Mutating a minibinder against a peptidase C58 protein

The target is a peptidase C58 YopT-type domain-containing protein from Bacteroidota.

Target sequence: MVTKNWKNTTATHPNGVCEAATSIWLQQIATNGIVGANSIVATDCDVLQAKCENGTYTWAVDLIDLLGASNATFDAFNGPTINTKQDMLNVLKSMNDNNFRFISATNQGGNGHATALYKFQGTIYFFDPNYAIYSIGTLQSELDLLANQIMSNLSPWTGIAVRLGEMLN

Starting minibinder: MPETIKDLLKRLPKGQRVAIFSAYDPRRALAAPVSDELLDRFPDDDVVEAEQTPEGYWRITIDDPEGRR

Modelled complex:
Amino acid sequence: MVTKNWKNTTATHPNGVCEAATSIWLQQIATNGIVGANSIVATDCDVLQAKCENGTYTWAVDLIDLLGASNATFDAFNGPTINTKQDMLNVLKSMNDNNFRFISATNQGGNGHATALYKFQGTIYFFDPNYAIYSIGTLQSELDLLANQIMSNLSPWTGIAVRLGEMLN
Amino acid sequence: MPETIKDLLKRLPKGQRVAIFSAYDPRRALAAPVSDELLDRFPDDDVVEAEQTPEGYWRITIDDPEGRR
């Protein structure tokens, strides 16, 4: 499993920038490809995150409008809930080339986190704005390692949901 | 008279980009090009609001009964 450092250590928004960063990462993939998506800067996400939280943007509205002008599909109306590592492993196994997954995680108190998956040319990328961009191939042992990593990163939350998308480039 | 989402999508060109939102739950939304698959996704919900954005995609709000829960 290869890791590329990306952290929101320079972001100053008090609740973090996880939703904004994840949404912009996916929008950048849709417009500039995976290589371009690594250019986002955490401090540029501060403004978008503040808009999300003050009711100017909402979670689904923000990503849907960001992708509305882009050649992508995203269905946030429903999708699987994740209760076990096997549920996450099934999500990874189900991904086709150019698929992405938006992964939300919440507690009963409304605190949340946002992460995403993207598959391109036999590589699966996992973006967690609190830690890194991870990448693996599709060997069963690699999928198992990534499923463990995702569940570890999301362990503070109990309401994990996945929403399905596809880059149409 | 309210138009259904299916009726609206049928009169848009295939490939026209749309963003569809629940009137009740901001987390229930979809972005896609118009296709036969999309037409089957929302057969009966009424359109509350629809407009074409300056970017060229249609932004559509539907009376989504599931969003009221």
């Amino acid at each position: 499993m290869v890791t590329k450092n990306w952290k929101n250590t320079t972001a100053t928004h008090p609740n973090g920038v996880c939703e904004a960063a994840t949404s912009i990462w996916l929008q950048q993939i849709a417009t500039n490809g995976i290589v371009g998506a690594n250019s986002i800067v955490a401090t540029d996400c501060d403004v978008l995150q503040a808009k999300c939280e003050n009711g100017t943007y909402t979670w689904a509205v923000d990503l849907i409008d960001l992708l509305g002008a882009s050649n992508a599909t995203f269905d946030a109306f429903n999708g699987p809930t994740i209760n076990t590592k096997q549920d996450m492993l099934n999500v990874l196994k189900s991904m086709n080339d150019n698929n992405f997954r938006f992964i939300s995680a919440t507690n009963q108190g409304g605190n949340g986190h946002a992460t995403a998956l993207y598959k391109f040319q036999g590589t699966i990328y996992f973006f967690d704005p609190n830690y890194a961009i991870y990448s693996i191939g599709t060997l069963q042992s690699e999928l198992d390692l990534l499923a463990n990593q995702i569940m570890s990163n999301l362990s503070p939350w109990t309401g994990i949901a996945v929403r399905l998308g596809e880059m149409l480039n | 008279m309210p138009e259904t989402i299916k009726d609206l999508l049928k009169r848009l060109p295939k490939g026209q980009r749309v963003a569809i939102f629940s009137a009740y739950d901001p987390r229930r939304a979809l972005a896609a090009p118009v296709s036969d698959e999309l037409l089957d996704r929302f057969p009966d919900d009424d359109v509350v609001e629809a407009e074409q954005t300056p970017e060229g995609y249609w932004r559509i709000t539907i009376d989504d009964p599931e969003g009221r829960r």

Every structure and outcome here is a model's prediction, and none comes from an experiment.

We begin on the binder's second strand. The binder bearing L30→Y is predicted to underperform the current lead, for now the starting design. Leucine lies against the target's D75 and F77, whereas tyrosine touches F74 and D75. The larger ring may fit too poorly to keep the contact with F77.

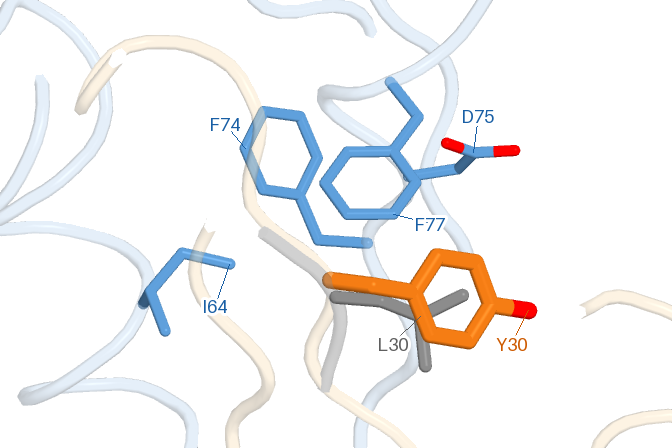
L30→Y near target I64, F74, D75 and F77, with the old side chain gray, the new one orange and target residues blue. Only one of the repeated predictions is pictured each time, with dashes for its possible hydrogen bonds; the text follows the consensus of the predictions, so the two can differ.

The modelled interaction between the target and the R17→Y mutant suffers. From the first strand, arginine hydrogen-bonds to the target backbone at L67, G68, S70 and A72. Tyrosine keeps only the bond to A72, presumably because a hydroxyl cannot replace arginine's spread of donors. A new bond from the backbone of binder P26 to target T58 does not make up the difference.

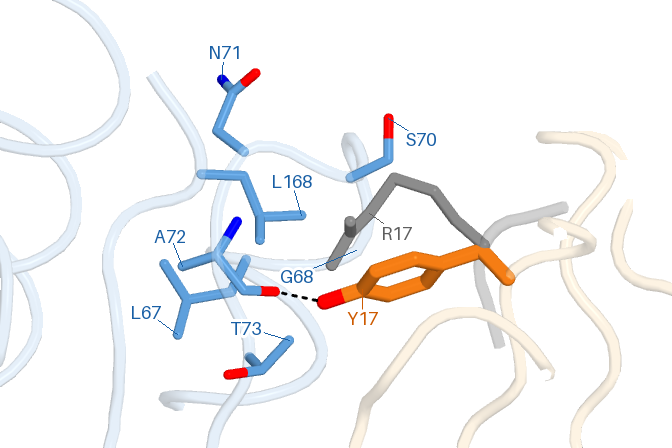
R17→Y beside target L67, G68, S70, N71 and A72.

I20→H, on the same strand, is predicted to impair binding severely. Isoleucine only grazes target F77, and histidine makes no lasting contact. Yet binder R17 loses its bond to target G68, and binder R28 and L30 both lose contacts with F77. Such scattered losses suggest that isoleucine supports the binder's own packing in a way that a polar ring cannot.

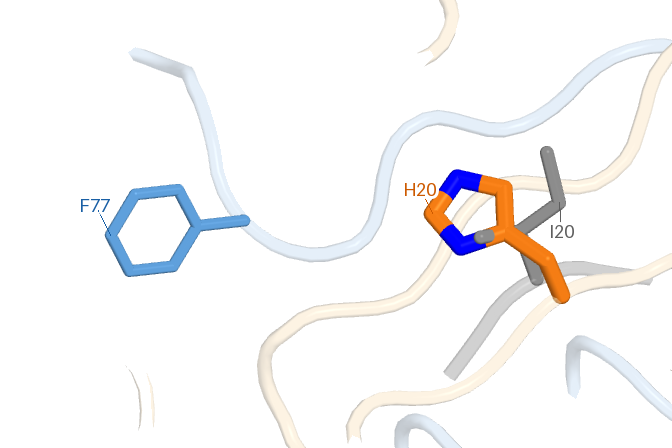
I20→H with target F77.

Versus the current lead, the F42→W mutant is predicted to be about as good a binder. This loop position rests against target F77 with either side chain. There seems to be room for a larger aromatic ring but no reward for it, so phenylalanine stays.

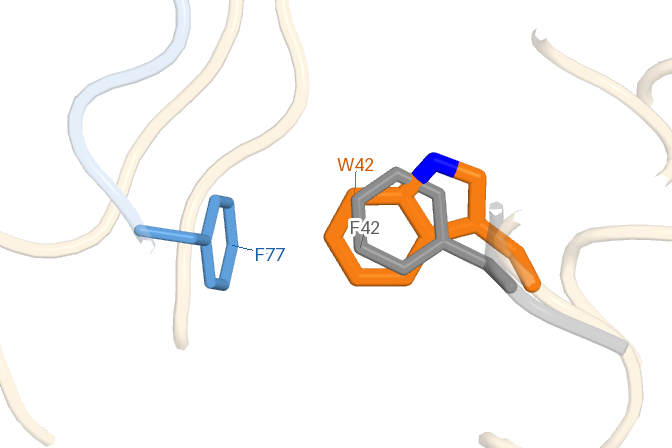
F42→W beside target F77.

With I62→V in place, the binder is expected to underperform the current lead. Isoleucine reaches target F77 from the fourth strand, while valine, one carbon smaller, has no stable contact with the target. That carbon likely helps complete the hydrophobic surface around the ring.

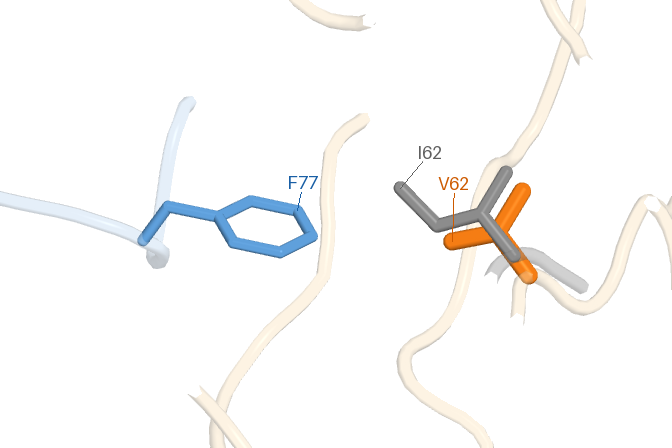
I62→V near target F77.

The binder bearing F42→Y is predicted to fall far behind the current lead. Tyrosine still lies against target F77, so the contacts do not explain the drop. Since tryptophan is tolerated, size alone is an unlikely cause. Perhaps the hydroxyl at the ring's tip is buried without a hydrogen-bond partner.

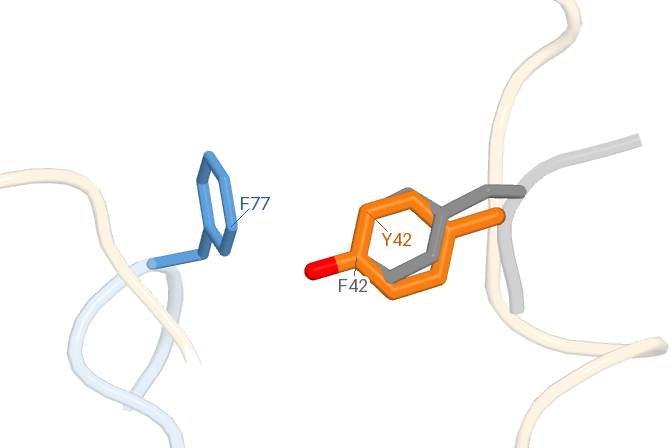
F42→Y beside target F77.

The computed interaction between the target and the A29→D mutant suffers badly. Alanine, on the second strand, nestles against target I64 and pairs its backbone with A76 and F77. Aspartate gains a salt bridge to target R163 but gives up I64 and the bond to F77. Binder R17 also loses contacts with target G68 and S70, as does binder P33 with L168. A charge beside hydrophobic I64 apparently costs more than the salt bridge returns.

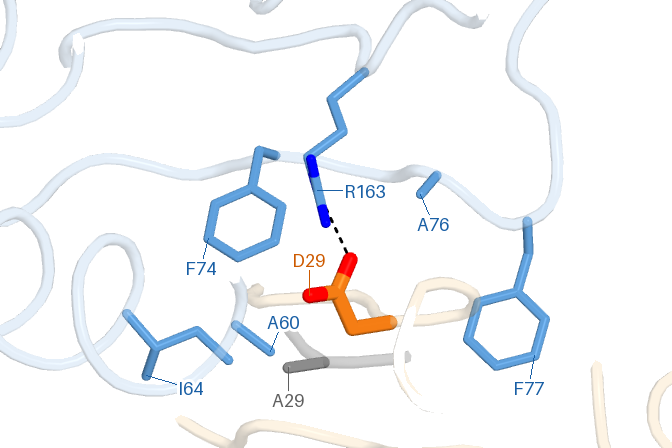
A29→D among target I64, A76, F77 and R163.

A31→L, further along that strand, is predicted to improve binding. Leucine keeps alanine's backbone bond to target F74 and its packing against I64 and L67, and extends to G68. Binder R17 now touches target N71, giving up its bonds to L67 and G68 and its packing against S70. Fuller hydrophobic contact with the target helix seems to outweigh those losses, and this mutant becomes the current lead.

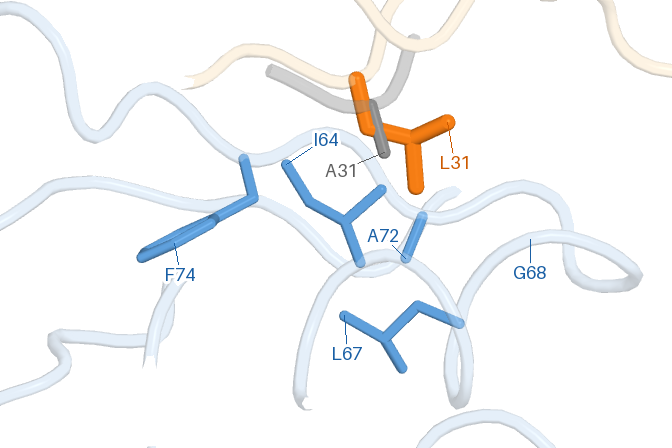
A31→L among target I64, L67, G68, A72 and F74.

Versus this new lead, the L31→E mutant is expected to be a much weaker binder. It yields no reliable bound arrangement, so we cannot describe its contacts. A reasonable inference is that the patch formed by target I64, L67 and G68 accepts alanine and prefers leucine, but offers a carboxylate nothing in exchange for shedding its water.

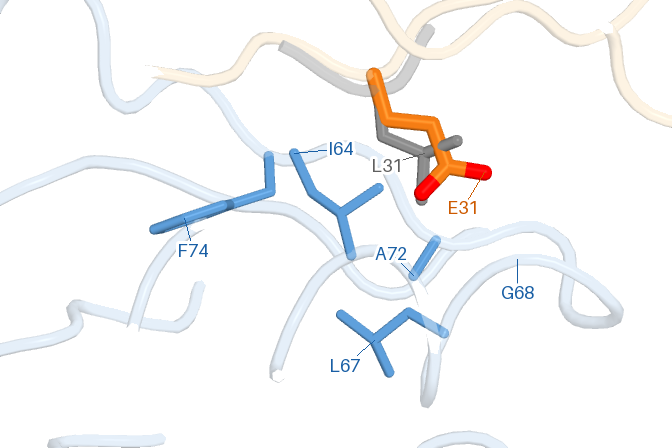
L31→E laid onto the earlier design's pose, with target I64, L67, G68, A72 and F74.

With F21→M in place, the binder is predicted to roughly match the current lead. Phenylalanine, on the first strand, sits against target V61 and I64. Methionine only brushes those residues and D65, and binder A29 loses its backbone bond to target F77. An aromatic ring appears dispensable here, but with no gain the mutation is not kept.

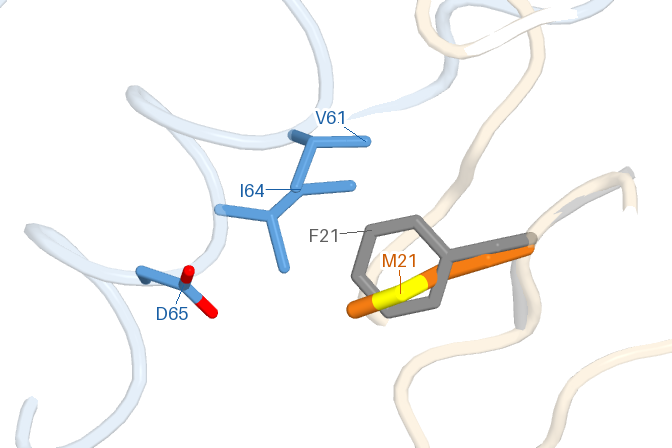
F21→M near target V61, I64 and D65.

The binder bearing R41→V is expected to underperform the current lead. From the second helix, arginine forms a salt bridge with target D75. Valine is short and uncharged and makes no persistent contact. The lost charge pair is the simplest explanation, although valine is also less suited to helices.

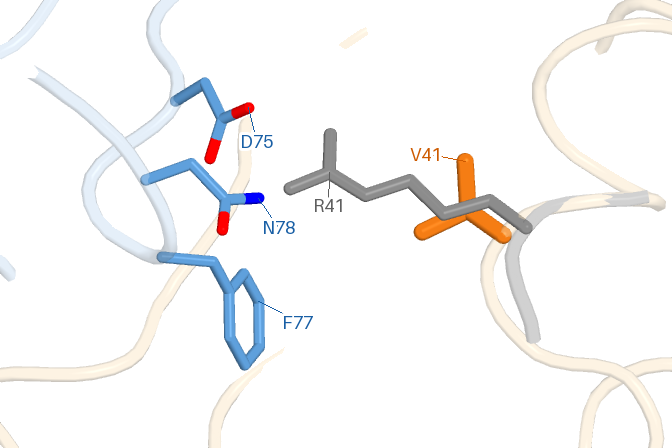
R41→V near target D75, F77 and N78.

The modelled interaction between the target and the R27→N mutant benefits. In this binder loop, arginine simply leans on target W59. Asparagine hydrogen-bonds to the backbone of the target's Y57, W59 and A60, and fits against T58, W59 and A60. Its short amide can both donate and accept hydrogen bonds, which plausibly suits this nearby stretch of backbone. We carry the mutation forward alongside A31→L.

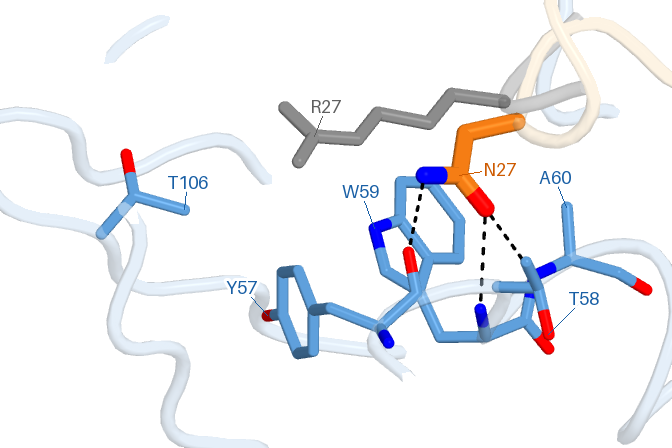
R27→N beside target Y57, T58, W59 and A60.

T61→I is predicted to make no real difference to binding. Neither threonine nor isoleucine maintains contact with the target from this fourth-strand position, so the added hydrophobic surface presumably has nothing there to cover. The current lead stands.

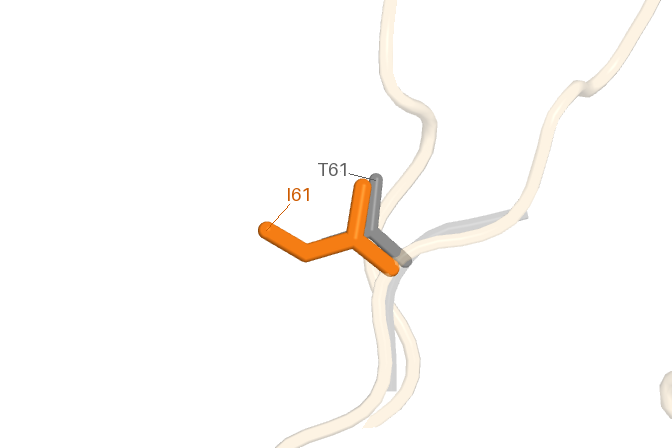
T61→I, with no target residue close enough to be drawn.

Versus the current lead, the L30→A mutant is expected to be a comparable binder. Alanine loses leucine's contact with target D75 but still touches F77. Recall that tyrosine, tried in the starting design, keeps D75, loses F77 and fares worse. Together they suggest that F77 is the more useful contact, or that this site tolerates trimming better than extra bulk. Leucine stays.

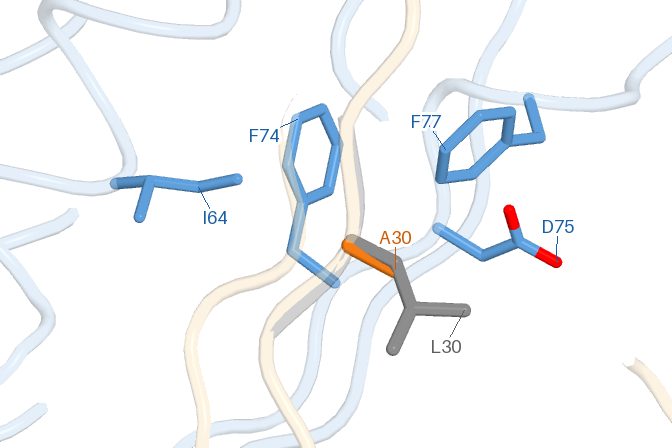
L30→A near target I64, F74, D75 and F77.

With D64→E in place, the binder is predicted to be about level with the current lead. Aspartate in this loop just skims target F77, and the longer glutamate settles against it. The closer contact brings no evident gain, perhaps because a charged side chain is an indifferent partner for that ring, and it is not carried forward.

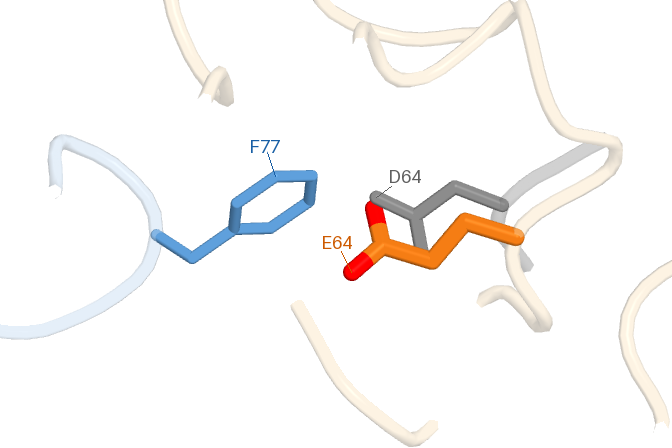
D64→E beside target F77.

The binder bearing R59→L is expected to perform much like the current lead, which stays unchanged. Arginine on the fourth strand forms a salt bridge with target D65, while leucine has no sustained contact. Unlike the bridge from binder R41, this one appears expendable, and the contacts alone do not tell us why.

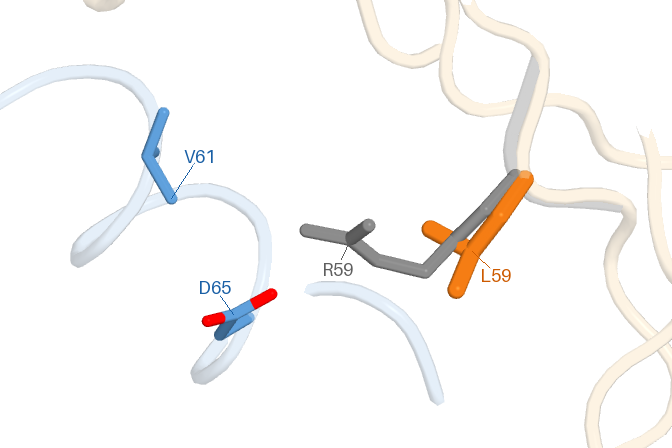
R59→L near target V61 and D65.

The best design overall is therefore R27→N + A31→L. It is predicted to bind far better than the starting design, and its interface is modelled with confidence.

Final sequence: MPETIKDLLKRLPKGQRVAIFSAYDPNRALLAPVSDELLDRFPDDDVVEAEQTPEGYWRITIDDPEGRR

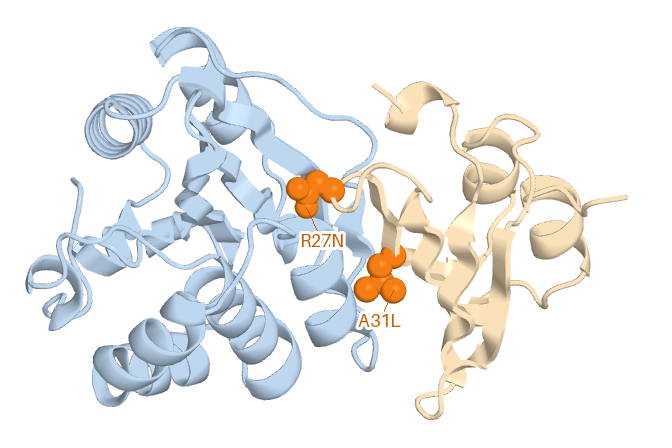
The final complex, with the target pale blue, the binder pale orange and the side chains of R27→N + A31→L as orange spheres.

So what does this target want? The predictions favor a binder strand whose backbone pairs with target A76 and F74 through positions 29 and 31, with alanine at 29 and leucine at 31 to cover target I64, L67 and G68. On either side they favor polar groups that grip the target's backbone: arginine at binder position 17 for the loop from S70 to A72, and asparagine at 27 for the stretch from target Y57 to A60. They also favor a hydrophobic surround for target F77, with isoleucine at binder positions 20 and 62 and phenylalanine or tryptophan at 42, plus arginine at 41 to pair with target D75.

Taken singly, methionine at binder position 21, alanine at 30, leucine at 59, isoleucine at 61 and glutamate at 64 look tolerable. The predictions argue most strongly against acidic side chains at 29 and 31, histidine at 20 and tyrosine at 42, and they also disfavor tyrosine at 17 or 30 and valine at 41 or 62.